Nanobody substitutions against a Bacteroidaceae family 2 glycosyltransferase

The binder covers a largely hydrophobic surface of this Bacteroidaceae glycosyltransferase family 2 protein, where a beta strand runs between two helices. It is a nanobody (VHH), numbered sequentially along its chain. All structures and binding outcomes here are computational predictions, not measurements.

Target sequence: MNKKLVSIIMPVYQAEKFLCDTINSVLAQTYSNWELILVDDGSTDSSGEICDTYARKDNRIKVVHQLNAGQASARNSGMDLAKGDYIGFLDNDDFYYPDTVRILVIFLTILKIYT

Starting nanobody: QVQLVESGGGLVQPGGSLRLSCAASGSIFSVTISGWYRQAPGKQRELVAHITSGGSTDYADSVKGRFTISRDNAKNTVYLQMNSLKPEDTAVYYCNELRGAFDDYDYSHGLYEVSWGQGTQVTVSS

The predicted pose of the binder on its target:
């Protein structure tokens, strides 16, 4: 279960109001084998700085800064860097519950066993 | 396990065309996101195009208007039609497939298992 790496891709744009809560929800996951790829899509507020601050605190967090090109472009940039066996997407104004990643990994693992 | 096999690469002159195929086998998941990536010597792998099982597409700016991604669900095959090829398109092209258990219209939920192909060489030179 915990051997599979989960890459969580988060497009970030003008998210200074929500971003800390969203990133903290990933840090709070009971499944620990994840990487978080924050793609700052040309933010002009403090979002980019927030991304950098979190990346300094936890080596599972990686940041890409790019010129604004939209959410799909930011997701694609994150996928270029993702090394996980599983890929998840998380919008910068949403959050995961503490067991979200663990439950989803178990669910995908069970589906593979029964097929 | 899912296996992805790329084909259709080769040597072509500038301005030419190639069609890459990525055939998938063994998947029971109904929600997929398929993509083509490329890696030139000394560079990082980059996204070229992707397509969802519902047919929504997205492209890298460098290939818009020249490349078209498409899917034949009956054959479990994804294609990349590459037109107006340039020397800058020279790379190994890889396909991938993200497979999820949930229908997710905007990618914002769920987790996807990832598989990669072995790659096919495309060389554009004159």
């Amino acid at each position: 279960m915990n051997k599979k790496l989960v890459s969580i891709i988060m497009p970030v744009y003008q998210a200074e109001k929500f971003l800390c809560d969203t990133i903290n929800s990933v840090l709070a996951q009971t499944y620990s084998n994840w990487e978080l790829i924050l793609v700052d899509d040309g933010s002009t507020d403090s979002s980019g700085e927030i991304c950098d601050t979190y990346a300094r605190k936890d080596n599972r967090i990686k940041v890409v800064h790019q010129l604004n090109a939209g959410q799909a472009s930011a997701r694609n940039s994150g996928m270029d860097l993702a090394k996980g066996d599983y890929i998840g997407f998380l919008d910068n104004d949403d959050f995961y519950y503490p067991d979200t990643v663990r439950i989803l990994v178990i669910f995908l693992t069970i589906l593979k066993i029964y097929t | 396990q899912v296996q992805l096999v790329e084909s259709g690469g080769g040597l072509v002159q500038p301005g030419g065309s190639l069609r890459l195929s990525c055939a998938a086998s063994g998947s029971i998941f109904s929600v997929t996101i398929s993509g083509w990536y490329r890696q030139a010597p000394g560079k990082q792998r980059e996204l070229v195009a992707h397509i969802t099982s519902g047919g929504s597409t997205d492209y890298a700016d460098s290939v818009k208007g020249r490349f078209t991604i498409s899917r034949d669900n009956a054959k479990n095959t994804v294609y990349l039609q590459m037109n107006s090829l340039k020397p800058e398109d020279t790379a190994v092209y890889y396909c991938n497939e993200l497979r999820g258990a949930f229908d997710d219209y905007d990618y914002s939920h769920g987790l996807y298992e990832v598989s990669w192909g072995q790659g096919t060489q495309v060389t554009v030179s004159s």

The binder's CDR3 lies along the target strand, forming backbone hydrogen bonds with target D85 and I87. On one side, binder L47 and L98 meet the helix carrying target N76 and M79. On the other, CDR1 and CDR3 meet the helix spanning target V101 to K112. Each candidate is compared with the baseline, the best design so far.

The first candidate is V114L in CDR3, where valine packs against target I87 and hydrogen-bonds to D85 through the backbone. The ranking is about the same, so the baseline stays. Leucine reaches target M79 as well as I87, but the backbone bond disappears, which may cancel the extra packing.

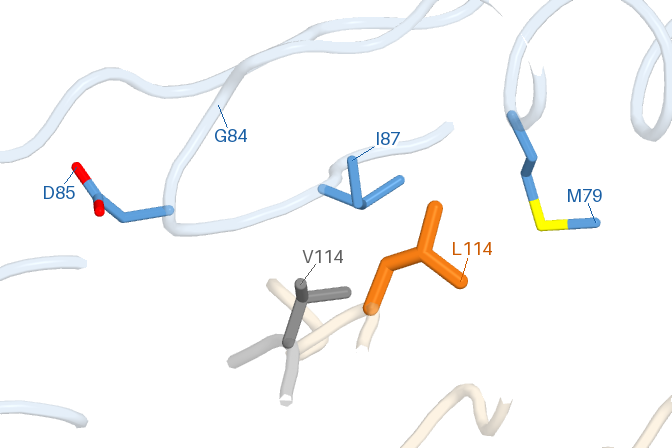
V114L near target M79, D85 and I87, with the old side chain gray, the new one orange and target residues blue. Here and below, any dashes link polar atoms that lie close in one sampled model; the text goes by what most predictions agree on, which may be fewer bonds.

Next come S108Q and Y112W in CDR3. The serine grazes target F89 and D91, while the tyrosine rests on F89 and pairs its backbone with I87. This candidate ranks worse and has no reliable pose. Larger side chains may crowd the strand, though either could be responsible.

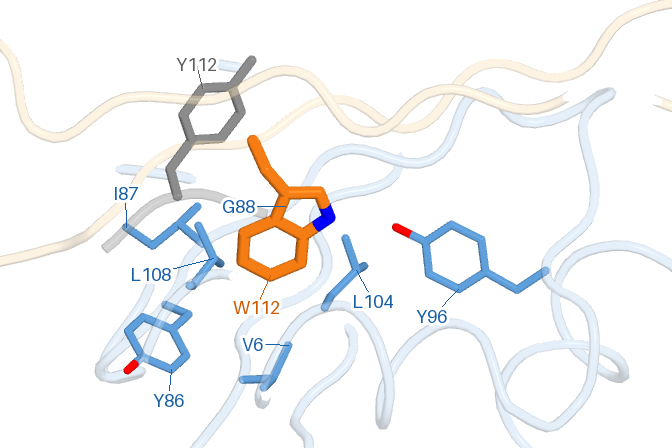
Y112W near target Y86, I87 and G88.

I28T changes a CDR1 residue with no steady target contact, and E113L replaces a CDR3 glutamate that lies against target Y86 and forms a salt bridge with K112. Predicted affinity decreases. No dependable pose emerges, but leucine cannot form a salt bridge, which is one plausible cost.

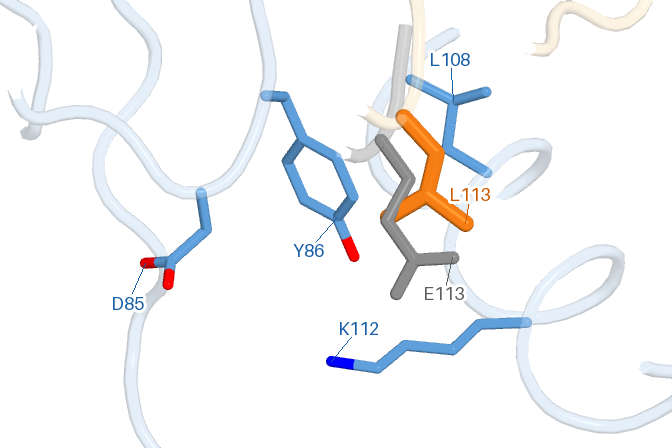
E113L near target Y86 and K112.

D106Y replaces a CDR3 aspartate close to the like charge of target D91. With it comes G110R, at a glycine that lightly touches target I87, G88, F89 and L104. The calculation disfavors the pair and cannot place the binder confidently. Any relief of repulsion may be outweighed by fitting a long, charged side chain into hydrophobic surroundings.

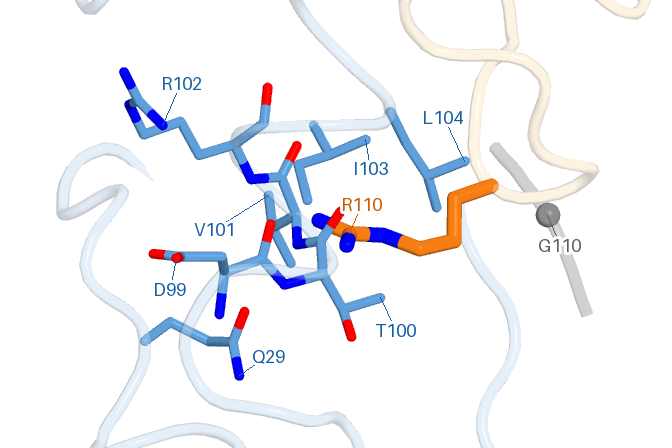
G110R laid onto the earlier pose, near target V101, R102 and L104.

Y107L and S108Y move a tyrosine one step along CDR3. Binder Y107 packs against target R75 and F89, whereas S108 only grazes F89 and D91. The ranking hardly moves, and neither substitution is kept. The leucine just brushes target F89, while the new tyrosine packs against R75 and hydrogen-bonds to it, so one ring may be standing in for the other.

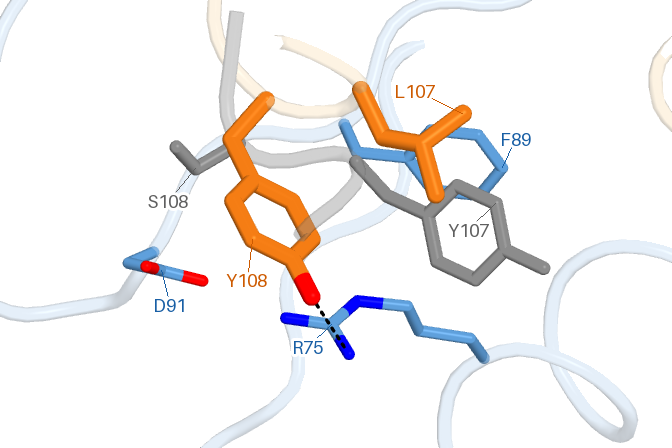
Y107L and S108Y near target R75, F89 and D91.

I28L alters the CDR1 residue that lacks a steady contact, and L111P replaces a CDR3 leucine nestled among target V6, L104, V105 and L108. The candidate is predicted to bind worse, with an uncertain pose. Proline would fill less of this hydrophobic pocket and constrain the backbone, making it the likelier cause.

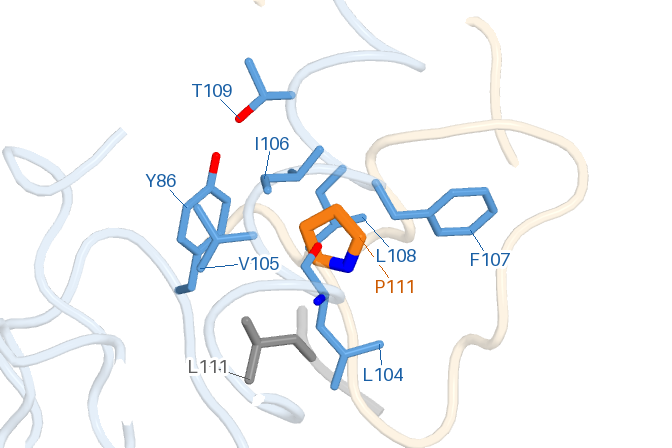
L111P laid onto the earlier pose, near target L104, V105 and L108.

Y107R and Y112N replace two CDR3 tyrosines that rest on target F89, the first also touching R75 and the second pairing with the I87 backbone. Together they rank worse. The pose is unresolved, but both rings are gone, and the arginine could face repulsion from target R75.

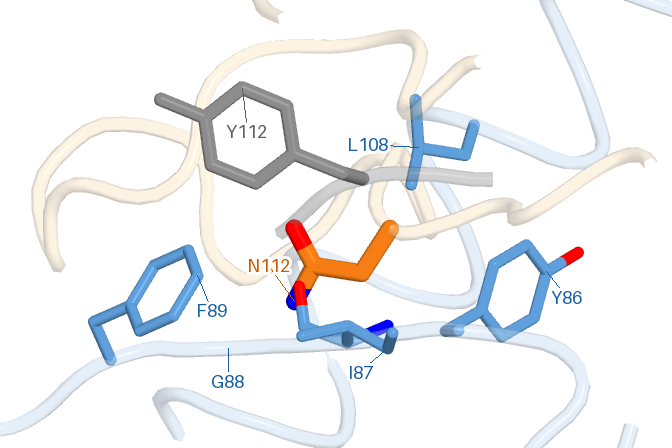
Y112N laid onto the earlier pose, near target I87, G88 and F89.

N96Y enlarges a CDR3 residue that skims target M79, while E113Y replaces the glutamate that meets target Y86 and K112. This combination is disfavored by the calculation and yields no trustworthy pose. The salt bridge is again forfeited, although added bulk at binder position 96 could also matter.

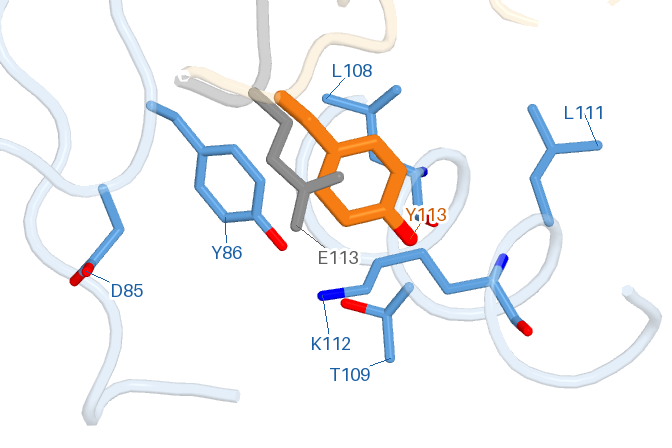
E113Y laid onto the earlier pose, near target Y86 and K112.

L111Y puts an aromatic side chain in place of the binder leucine that contacts target V6, L104, V105 and L108. Predicted affinity decreases, and the binder has no well-defined placement. One possible reason is that tyrosine's hydroxyl finds no partner in a nonpolar pocket.

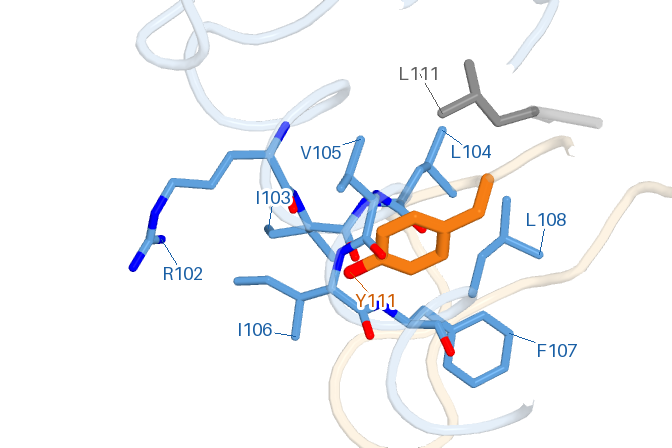
L111Y laid onto the earlier pose, near target L104, V105 and L108.

I28D and L111R introduce charges at the noncontacting CDR1 position and at the same pocket leucine. The result ranks worse, with no settled pose. Burying arginine among hydrophobic residues is probably costly, though the aspartate may contribute.

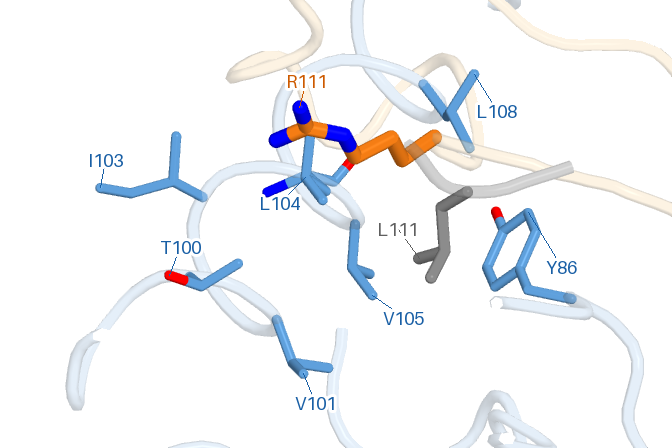
L111R laid onto the earlier pose, near target Y86, L104, V105 and L108.

H50N changes a CDR2 histidine that just reaches target N76, and S108G removes the CDR3 side chain grazing F89 and D91. This candidate ranks far better and becomes the baseline. The asparagine hydrogen-bonds to target N76, and the glycine lightly touches F89 and D94. Elsewhere, binder I28 gains target L111, binder R45 bonds to the target A82 backbone, and binder D106 no longer sits close to target D91. Glycine may let the loop settle more comfortably, but its effect cannot be separated from the asparagine's.

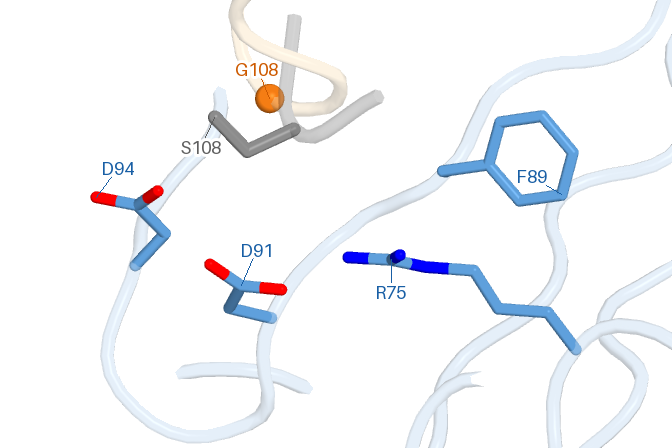
S108G near target R75, F89, D91 and D94.

I28L is now tried alone, on a baseline where the isoleucine packs against target L111 and T115. It is predicted to bind worse. Leucine keeps only T115, and binder L98 loses target I87, suggesting that branching matters even between side chains of equal size.

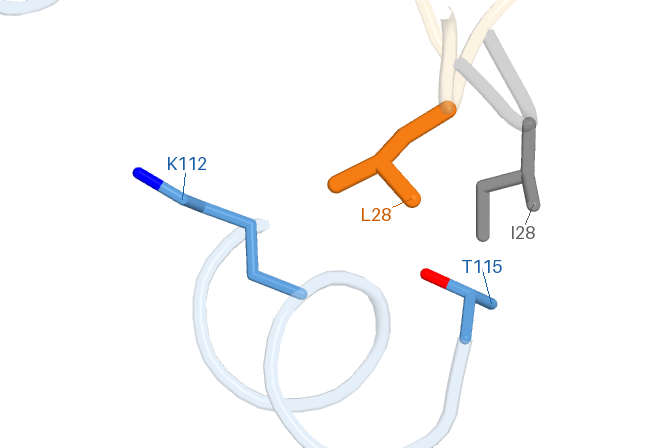
I28L near target K112 and T115, with the old binder laid onto the new pose.

F29L replaces a CDR1 ring lying on target L108 and L111, and D58L replaces a CDR2 aspartate hydrogen-bonded to target N76. Predicted affinity decreases. The first leucine only brushes target L111, and the second skims A72 and N76 without a hydrogen bond. Either loss could account for the result.

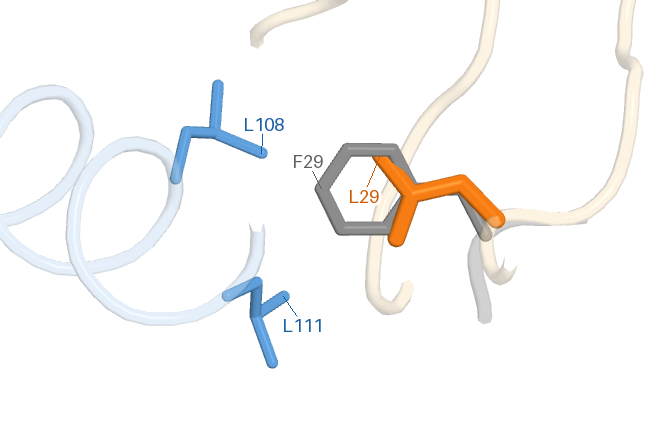
F29L near target L108 and L111.

Y107I exchanges the CDR3 ring on target R75 and F89 for a branched side chain. The calculation disfavors it. Isoleucine makes no steady contact, and binder I28 and L111 lose target L111 and V6, respectively. The ring seems to steady the interface, which fits the earlier Y107L being tolerated alongside a new neighboring tyrosine.

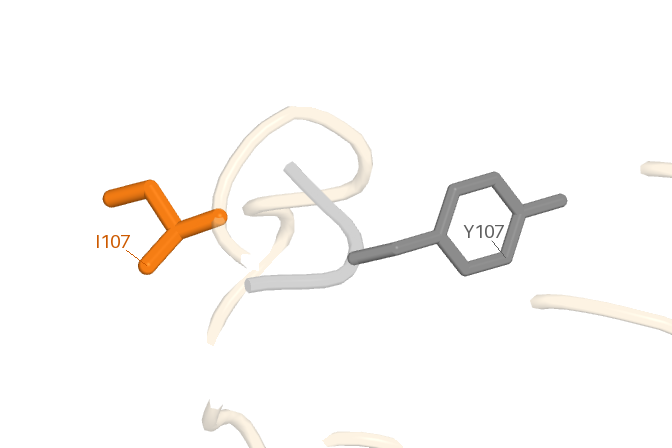
Y107I with the old binder laid onto the new pose and no target residue close enough to draw.

L98M changes a CDR3 leucine contacting target M79, I87 and F89, while G110N adds a side chain to the glycine skimming the strand and target L104. The candidate ranks about level, leaving the baseline in place. Methionine keeps the same partners and asparagine touches only lightly, so both appear to be accommodated. Binder L111 gains target L108, while binder N50 loses its bond to target N76.

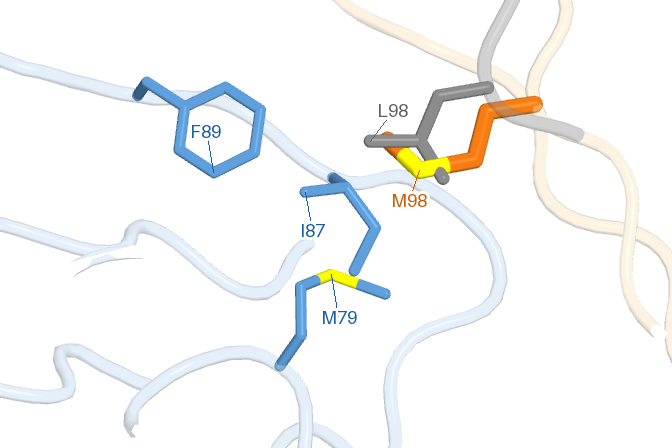
L98M near target M79, I87 and F89.

S27P and I33V alter two CDR1 residues with no steady target contact. The calculation favors the pair, and both are carried forward. Proline grazes target K112 and T115, while valine stays out of contact. Binder L111 gains target Y86 and L108, but binder I28 loses its packing and N50 its hydrogen bond. The contacts do not clearly explain the gain, which may reflect a better-shaped CDR1.

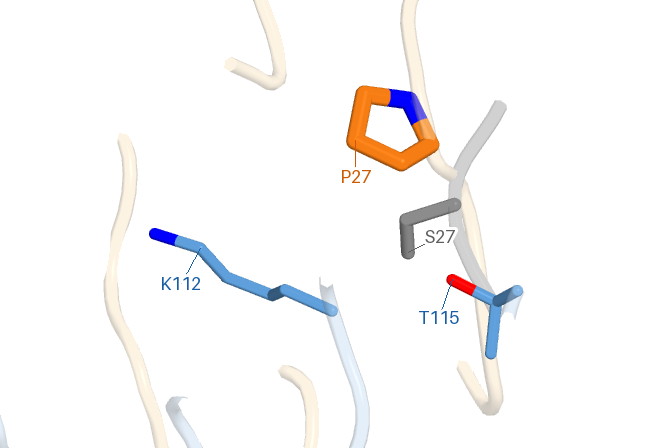
S27P near target K112 and T115, with the old binder laid onto the new pose.

L111F replaces the binder's pocket leucine, now touching target Y86, L104, V105 and L108. Predicted affinity increases, and the substitution is kept. Phenylalanine retains those partners and adds target V6 and G88, apparently filling the pocket more completely. Unlike tyrosine it has no hydroxyl to bury, although tyrosine was tried on a different baseline.

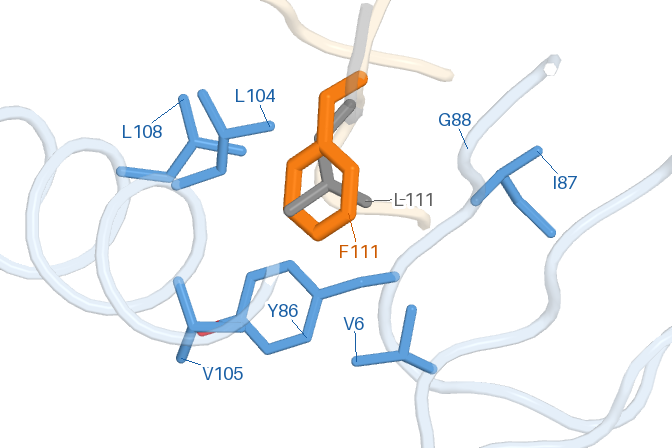
L111F near target V6, Y86, G88, L104, V105 and L108.

The best design carries S27P, I33V, H50N, S108G and L111F. It ranks far better than the starting nanobody, and its interface is predicted with confidence.

Final nanobody: QVQLVESGGGLVQPGGSLRLSCAASGPIFSVTVSGWYRQAPGKQRELVANITSGGSTDYADSVKGRFTISRDNAKNTVYLQMNSLKPEDTAVYYCNELRGAFDDYDYGHGFYEVSWGQGTQVTVSS

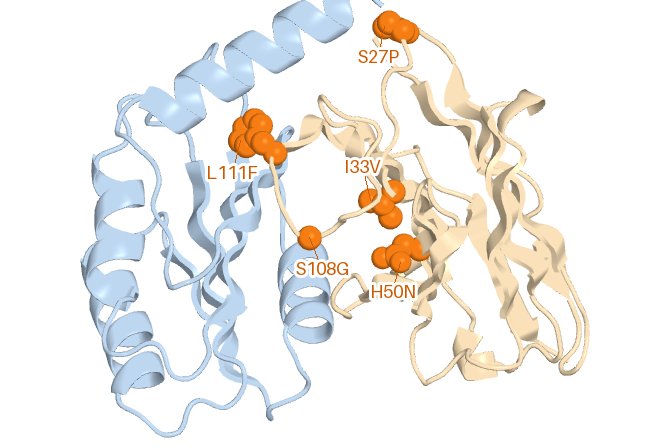
The final complex, with the target pale blue, the binder pale orange and side chains that differ from the start as orange spheres.

The predictions favor a CDR3 that pairs with the target strand, through backbone bonds from binder G110, Y112 and V114 to target F89, I87 and D85. Binder position 111 is best served by a large nonpolar side chain, with phenylalanine filling the pocket beside target L104, V105 and L108. Tyrosines at binder 107 and 112 cover target F89, and leucine or methionine at binder 98 meets target M79.

Around this core, the favored design keeps binder F29 on the helix bearing target L108 and L111, binder E113 paired with target K112, and binder D58 bonded to target N76. Framework residues Q44 and R45 bond to the target backbone around D80. Glycine at binder 108 with asparagine at 50 is favored as a pair, as is proline at 27 with valine at 33. The calculations argue against tyrosine, proline or arginine at binder 111, arginine at 110, losing the salt bridge, and removing the rings over target F89 without compensation, though most of these warnings come from paired substitutions.